The target is large ribosomal subunit protein uL1 from Methanobrevibacter smithii: MTQEVLEAVKEAKEQSKPRNFTQSVDMIVNIRDLDVKKPENRFNEEVTLPNGRGKEVKIGVIADGELIVQAKDAGVALVINKADLEELGKDRKAAKKAANSVDFFIAQADMMPLVGRFLGPILGPRNKMPKPVPASIKLDPLLERLQSTVKVGIKQQPAIQIIVGSQDMSDEDLAENIETVLTVLDRHLDKGRNQIKSMFIKTTMGPIVRVI

The starting binder is a nanobody: EVQLVESGGGLVQPGGSLRLSCAASGFPFDYSLVSWVRQAPGKGLEWIGRINVVGRTRYNPSLKSLVTISRDNSKNTLYLQMNSLRAEDTATYYCAKGRKNSSSSSNKLAGLAYWGQGTTVTVSS

This is the structural model for those sequences.
């Protein structure tokens, strides 16, 4: 498995056309024999990639009070207060644009009911429901931890697509990140890795390379 | 505030050993890739190596036989063990980490944004 993953990473990078930006490297896994209608077959787990993601993770913060001040001071990609949240609930096009502009959301915990109400239909299917945090948290350490964090989960389809790094990372570092995700999947699947129907690796704009 | 404070430098005889420490604070050390770099007097920066979140290391091939990098996440401390020291290992030794908004560190020196003040190692009879 590790050698096949390493070869596929090399091939995915080689098949990727040069661009004027650094591309992400994605892992796509399709799972057999999994009924996603059963709640016990769904999960969502935050996973720390041992070698990081290799490029900036854009974070959106949904908050009021002191926490929104911390978010602005930290220069996060998107800041949403209570009024903004309500306006996004009325404008699906704007809500979709906001969801697509960031990789990860954080929300003040007491605002989570409003987040669910106004942005749940947009964020839920995108696997971008915010990480709830207390209003008193020190935001900077959390923001830095999220730079190495991905969400691995199954909700509506027996498949995942996960960013596992960037094309600037060494092939070995990318392979280690991919194996870390596979270990998480193995833990959540009854038959482990034997339930993997297919697995592909690609850069953002590049063609897929089959591993399984 | 990110702080990296090196210690453990000093005078050591050729063939000796030394362990340097780097005390880290102001960032989530256990989620960060951290590095050692050195600078001999009058020379440029030389990347020594890096350790990732799970403790795996990469080394400058020319220094691999001389050094071992380790970390203790419970103490927020990075270590550099050096053995069989030679006069050419005389340098200021720095610990360093990448940018807060980027987790890439496959680029040896280019990705390092936060540096300690360094600790000086002198290898001399």
């Amino acid at each position: 498995m590790t050698q096949e993953v390493l070869e596929a990473v090399k091939e995915a990078k080689e098949q990727s056309k040069p661009r004027n930006f650094t591309q992400s490297v994605d892992m796509i896994v399709n799972i057999r024999d999994l009924d996603v209608k059963k709640p016990e077959n769904r999960f969502n787990e935050e996973v720390t990639l041992p070698n990081g993601r290799g490029k900036e993770v854009k974070i959106g913060v949904i908050a009021d009070g002191e926490l929104i001040v911390q978010a602005k001071d930290a220069g996060v990609a998107l800041v949403i207060n209570k009024a903004d949240l309500e306006e996004l609930g009325k404008d699906r096009k704007a809500a979709k644009k906001a969801a697509n502009s960031v990789d990860f959301f954080i929300a003040q915990a007491d605002m989570m009911p409003l987040v669910g109400r106004f942005l749940g239909p947009i964020l839920g299917p995108r696997n971008k429901m915010p990480k709830p945090v207390p209003a008193s948290i020190k935001l900077d350490p959390l923001l830095e931890r999220l730079q190495s964090t991905v969400k691995v989960g199954i909700k509506q389809q027996p498949a995942i697509q996960i960013i596992v790094g960037s094309q600037d990372m060494s092939d070995e570092d990318l392979a280690e990140n991919i194996e870390t995700v596979l270990t998480v999947l193995d833990r959540h699947l009854d038959k482990g890795r034997n339930q993997i129907k297919s697995m592909f690796i690609k850069t953002t704009m590049g063609p897929i390379v089959r591993v399984i | 505030e990110v702080q990296l404070v090196e210690s453990g430098g000093g005078l050591v005889q050729p063939g000796g050993s030394l362990r340097l420490s780097c005390a880290a604070s102001g960032f989530p050390f256990d989620y960060s890739l951290v590095s050692w770099v050195r600078q001999a007097p009058g020379k440029g920066l030389e990347w020594i190596g890096r350790i990732n979140v799970v403790g795996r290391t990469r080394y400058n091939p020319s220094l691999k036989s001389l050094v071992t990098i380790s970390r203790d996440n419970s103490k927020n401390t990075l270590y550099l063990q050096m053995n069989s020291l030679r006069a050419e290992d005389t340098a200021t030794y720095y610990c360093a980490k990448g940018r807060k908004n980027s987790s890439s560190s496959s680029n040896k020196l280019a990705g390092l944004a936060y540096w300690g003040q360094g600790t000086t190692v002198t290898v001399s009879s």

The site includes a target loop from Pro50 to Glu56, a helix bearing Glu144 and Arg145, and an acidic stretch from Asp168 to Glu176. Initially, the binder's CDR1 meets the helix, CDR2 spans the loop and acidic stretch, and CDR3 reaches all three. Numbering is sequential along each chain, and residues below are the binder's unless assigned to the target. All structures and binding effects here are computed, not measured.

Which binds more strongly, the starting design or a variant with Pro28→Thr and Ser104→Gly? The starting design is predicted to. Thr28 hydrogen-bonds to target Glu144 but gives up proline's packing against target Pro141 and Arg145, while Gly104 only grazes target Gly54, where serine rested. Lys97 also loses its salt bridge to target Glu144, so the losses may outweigh the gains.

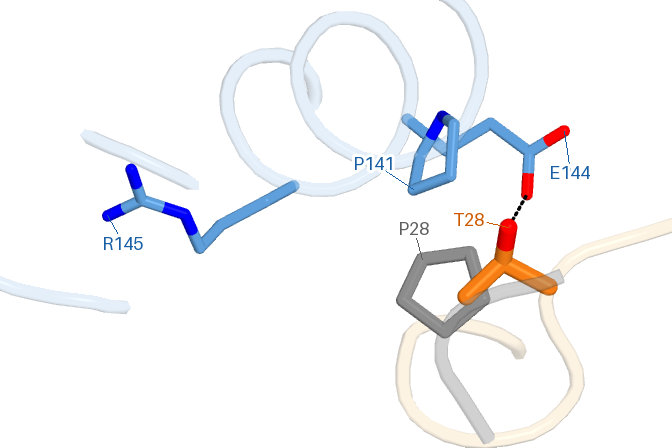
Pro28→Thr beside target Pro141, Glu144 and Arg145, with the old side chain gray, the new one orange and target residues blue. Dashes in these pictures mark polar contacts in a single prediction; a bond that most other predictions lack is treated as absent in the text.

In what direction, if any, would Leu33→Ile and Asn101→Ser move binding? Downward, by prediction. Leu33 lies against target Asn51, and Asn101 against target Glu56. Altered branching and a shorter side chain could loosen those contacts, but the variant cannot be placed reliably.

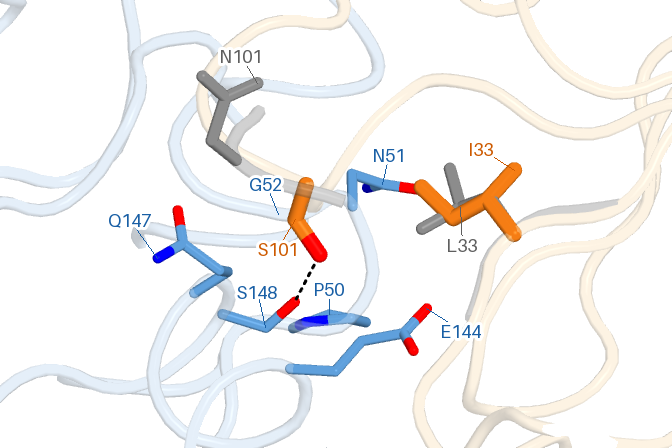
Leu33→Ile and Asn101→Ser near target Asn51 and Gln147, with the old binder laid onto the new pose.

Could Val53→Leu and Thr57→Ala boost binding? Yes, a boost is predicted, and this becomes the running best. Leu53 keeps valine's packing and backbone hydrogen bond with target Pro50, and position 57 makes no lasting contact either way. Arg58 gains contacts with target Glu172 as Ser106 loses its own. The longer leucine may fit the proline ring better, though neither substitution is tested alone.

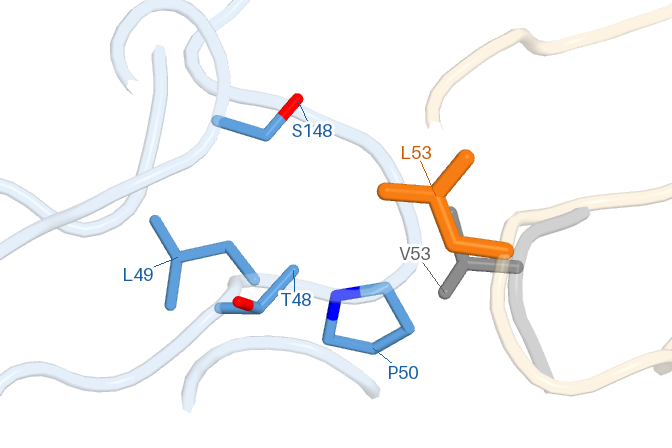
Val53→Leu beside target Leu49 and Pro50.

Do Asn52→Arg and Lys97→Tyr make this binder stickier? No, it is predicted to be far less sticky. Asn52 hydrogen-bonds to target Asn51 and Glu176, and Lys97 pairs with target Glu144. Arginine may be too long for that niche and tyrosine lacks the charge, but the new pose is uncertain.

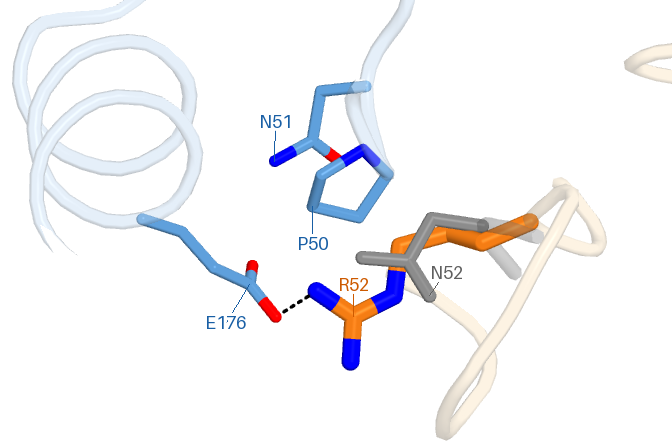
Asn52→Arg among target Pro50, Asn51 and Glu176.

What is the verdict on Pro28→Arg and Arg58→Tyr? Strongly detrimental, as modelled. Pro28 rests on target Pro141 and Glu144, while Arg58 forms salt bridges with target Asp173 and Glu176. No dependable pose emerges, though a bulky neutral ring plausibly suits that acidic patch poorly.

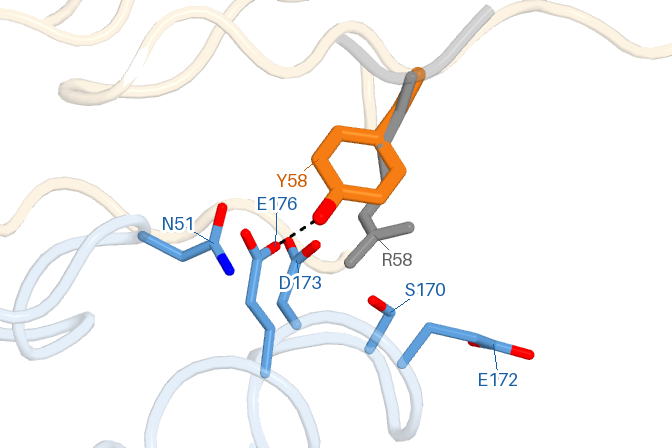
Arg58→Tyr near target Glu172, Asp173 and Glu176.

How does Pro28→Thr with Ser105→Leu rank against the running best? The variant is predicted to be stronger, and both substitutions carry forward. Thr28 hydrogen-bonds to target Glu144 through side chain and backbone, using donors that proline lacks. Leu105 keeps serine's contact with target Asp168 but not with target Gly54. Since Thr28 also appears in an earlier losing pair, its context may matter.

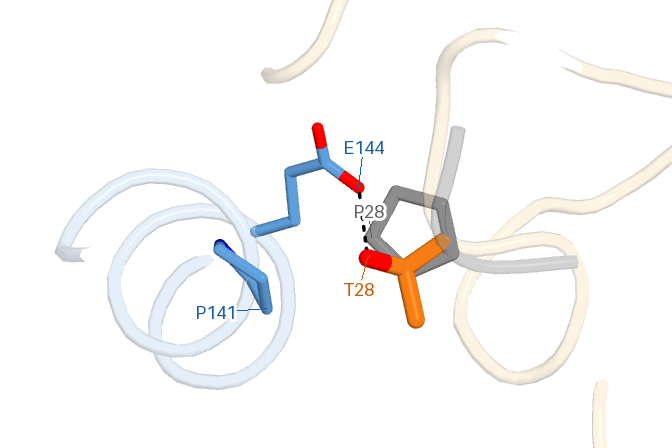
Pro28→Thr beside target Pro141 and Glu144.

Where would Val34→Ile and Ser104→Gly take binding? It is expected to stay put, and neither is kept. Position 34 has no stable target contact before or after. Position 104 trades a hydrogen bond to the backbone of target Asn51 for one to that of target Ser170, perhaps an even exchange.

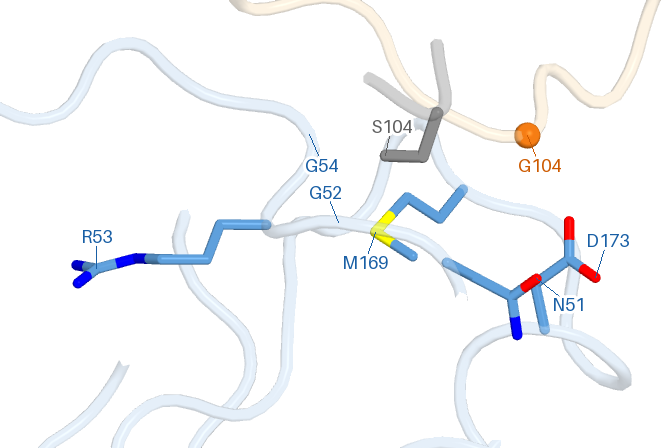
Ser104→Gly near target Asn51, Gly54 and Met169.

Could Arg58→Asn and Asn101→Arg strengthen binding? No, modelled binding stays level, so the running best stands. Asn58 replaces arginine's salt bridges with a hydrogen bond to target Asp173. The pose shifts, and position 101 leaves target Glu56 for target Ala74, Leu143 and Gln147, which may compensate.

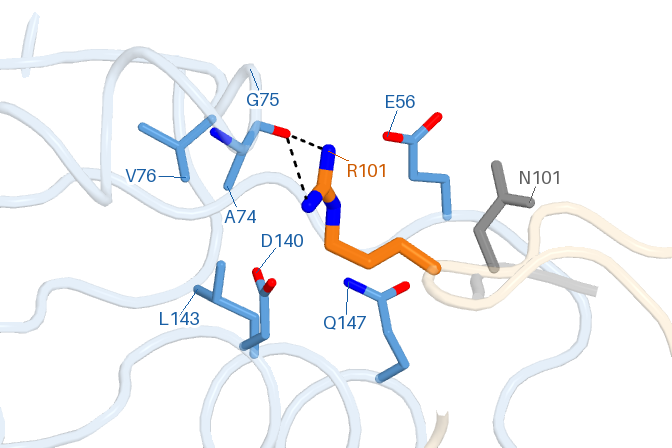
Asn101→Arg near target Glu56, Ala74, Leu143 and Gln147.

Do Arg56→Lys and Leu105→Tyr make the binder stickier? No, less sticky, by prediction. Lys56 preserves the salt bridge to target Glu176, and Tyr105 adds hydrogen bonds to the target backbone from Asp168 to Ser170. However, Asn52 loses its bond to target Glu176 and Arg58 its hold on target Glu172, suggesting that new contacts need not repay a disturbed CDR2.

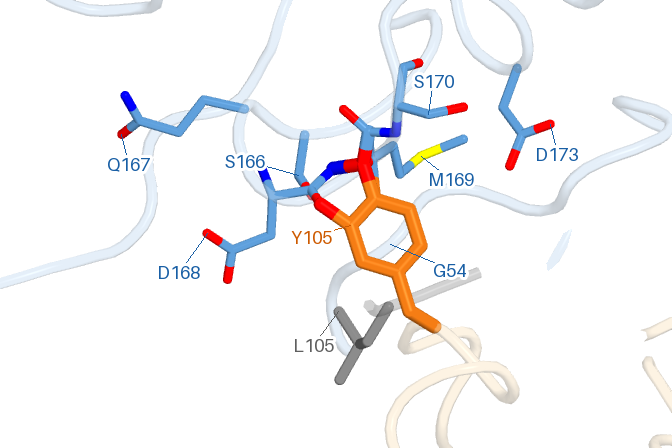
Leu105→Tyr beside target Asp168, Met169 and Ser170.

How should we judge Phe27→His and Ser104→Tyr? Detrimental, by a wide computed margin. His27 hydrogen-bonds to target Glu144, which phenylalanine hardly reaches, but Thr28 loses its bonds there. Tyr104 gives up serine's bond to target Asn51 to lie against target Gly54 and Lys55. Both may displace better interactions.

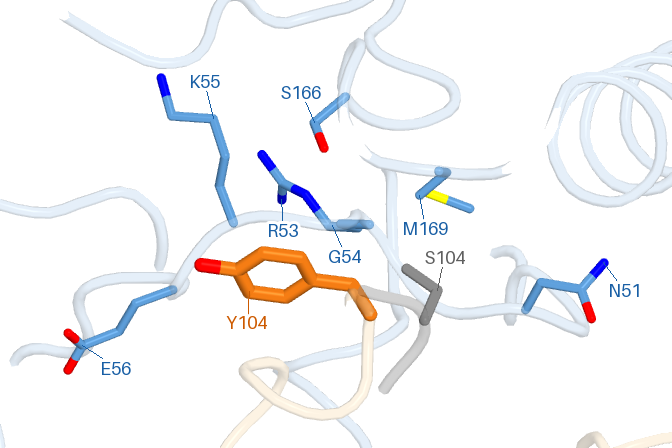
Ser104→Tyr near target Asn51, Gly54 and Lys55.

Which binds more strongly, the running best or a variant with Lys100→Tyr and Leu105→Lys? Neither; they are predicted to be equivalent, and the running best stays. Tyr100 rests against target Glu56 and Gln147, whereas lysine only brushes target Ala74 and Gln147. Lys105 touches target Asp168 as leucine does, without forming a salt bridge. The extra packing brings no evident benefit.

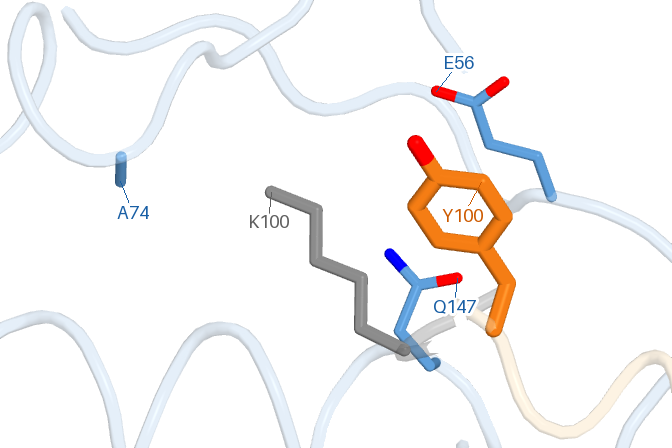
Lys100→Tyr near target Glu56, Ala74 and Gln147.

Which way, if any, would Asn101→Gly and Ser104→Gly move binding? Upward in the prediction, giving a new running best. Gly101 exchanges packing on target Glu56 for a backbone-to-backbone hydrogen bond with target Lys55. Gly104 loses the bond to target Asn51 and only skims the surface. Glycine's flexibility may let CDR3 settle along the target loop, and the level result for Gly104 with Ile34 hints that Gly101 matters.

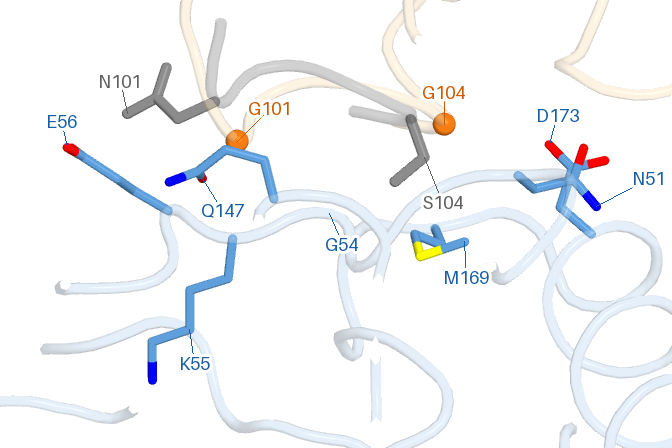
Asn101→Gly and Ser104→Gly near target Asn51, Lys55 and Glu56.

Could Asn52→Tyr and Arg56→His boost binding? No, a large drop is predicted. Asn52 hydrogen-bonds to target Asn51 and Glu176, and Arg56 forms a salt bridge with that same glutamate. The variant's placement is unreliable, but tyrosine may crowd the niche, while the shorter, mostly neutral histidine is a poor stand-in for arginine.

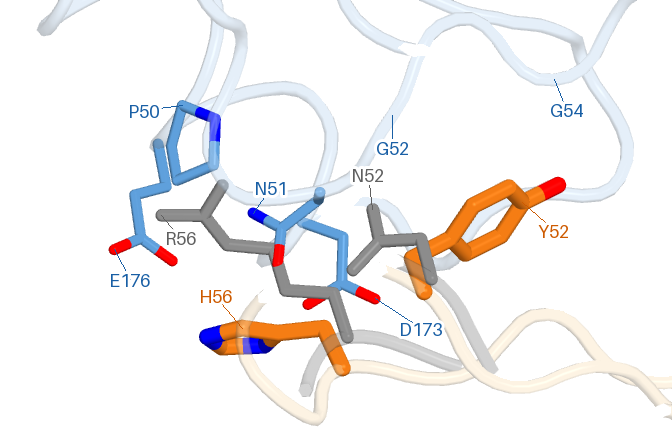
Asn52→Tyr and Arg56→His near target Pro50, Asn51 and Glu176, with the old binder laid onto the new pose.

Is the binder stickier with Thr28→Pro and Leu105→Ala? No, it is modelled as less sticky. Proline regains contact with target Pro141 but forfeits threonine's hydrogen bonds to target Glu144. Ala105 leaves target Asp168 for target Asn51, Met169 and Asp173. This supports the value of Thr28 and Leu105 as a pair, without separating them.

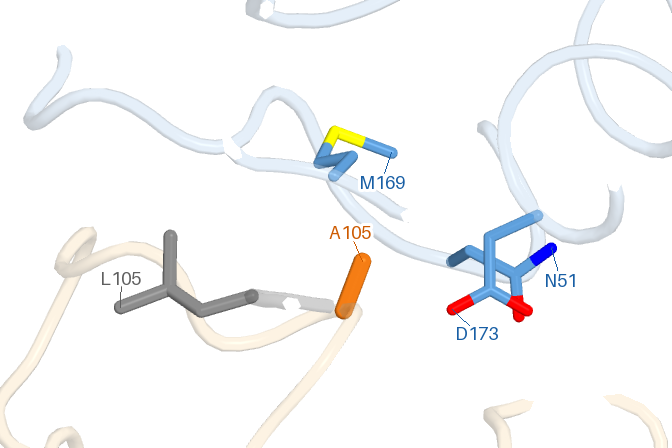
Leu105→Ala near target Asn51, Met169 and Asp173, with the old binder laid onto the new pose.

What is the verdict on Phe27→Lys and Tyr31→Asp? Highly detrimental, as computed. Lys27 gains a salt bridge to target Glu144, but Asp31 replaces a ring lying against target Glu144 and Arg145 with a negative charge beside the glutamate. Asp30 also comes close to it, and Thr28 loses its hydrogen bonds. Repulsion and lost contacts probably outweigh the new pairing.

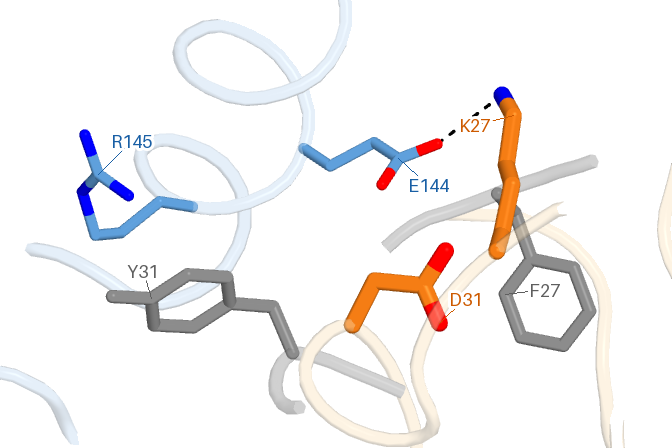
Phe27→Lys and Tyr31→Asp beside target Glu144 and Arg145.

How does Arg56→Tyr with Ser103→His rank against the running best? The running best is predicted to bind more strongly. Tyr56 still touches target Glu176 but cannot form arginine's salt bridge. His103 loses serine's backbone hydrogen bond with target Gly54 and makes only glancing contact. Either loss could account for the decline.

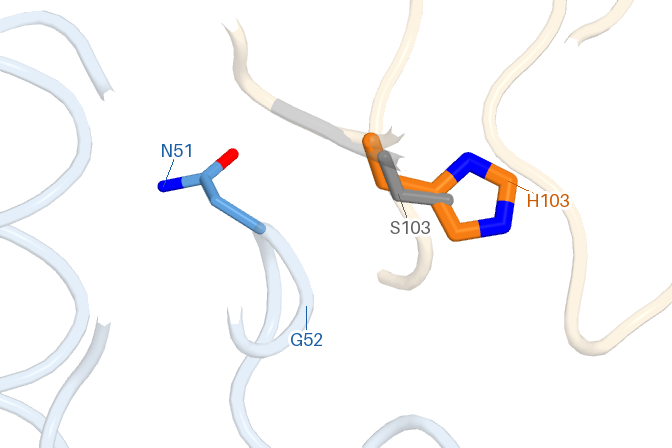
Ser103→His near target Asn51 and Gly52.

In what direction, if any, would Ser103→Asn and Gly111→Arg move binding? Upward, by prediction, and both are kept. Asn103 retains the backbone bond with target Gly54 and adds a hydrogen bond to target Ser148. Arg111 forms a salt bridge with target Asp168, where glycine has no lasting contact. Lys108 also takes over from Ser106 in bonding to that aspartate's backbone. Both substitutions plausibly contribute.

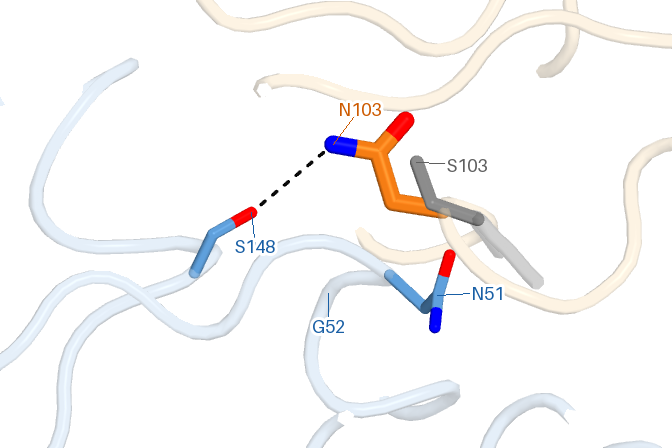
Ser103→Asn near target Asn51, Gly52 and Ser148.

This variant is the best overall, with a confidently modelled interface and far better predicted binding than the start. It carries Pro28→Thr, Val53→Leu, Thr57→Ala, Asn101→Gly, Ser103→Asn, Ser104→Gly, Ser105→Leu and Gly111→Arg: EVQLVESGGGLVQPGGSLRLSCAASGFTFDYSLVSWVRQAPGKGLEWIGRINLVGRARYNPSLKSLVTISRDNSKNTLYLQMNSLRAEDTATYYCAKGRKGSNGLSNKLARLAYWGQGTTVTVSS

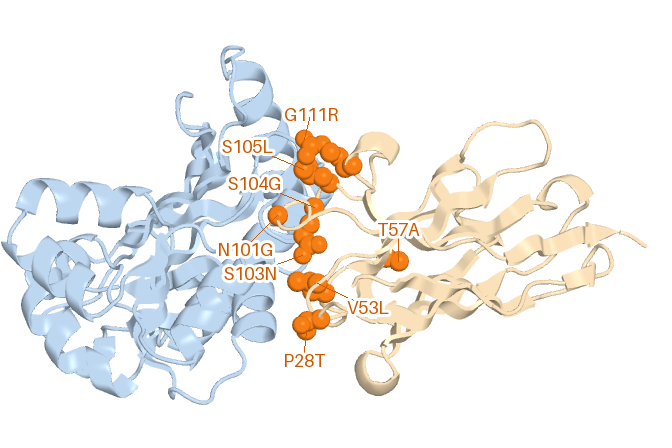
The final complex, with the target pale blue, the binder pale orange and side chains that differ from the start as orange spheres.

What, then, does this target want? The predictions favor positive charge facing its acidic stretch: Arg50, Arg56 and Arg58 toward target Asp173 and Glu176, and Arg111 toward target Asp168, where Leu105 also rests. Around target Pro50 and Asn51, they favor a compact, hydrogen-bonding Asn52 among hydrophobic Leu33, Leu53 and Val54. Along the target loop, glycines at 101 and 104 with Asn103 allow backbone-to-backbone bonds. At target Glu144 and Arg145, the preferred partners are a hydrogen-bonding Thr28 and an aromatic Tyr31.

The predictions disfavor bulky residues at 52, replacing Arg56, rings at 58, 103 or 104, negative charge near target Glu144, and new contacts that displace established hydrogen bonds. Because the substitutions all come in pairs, each preference for a single position remains an inference.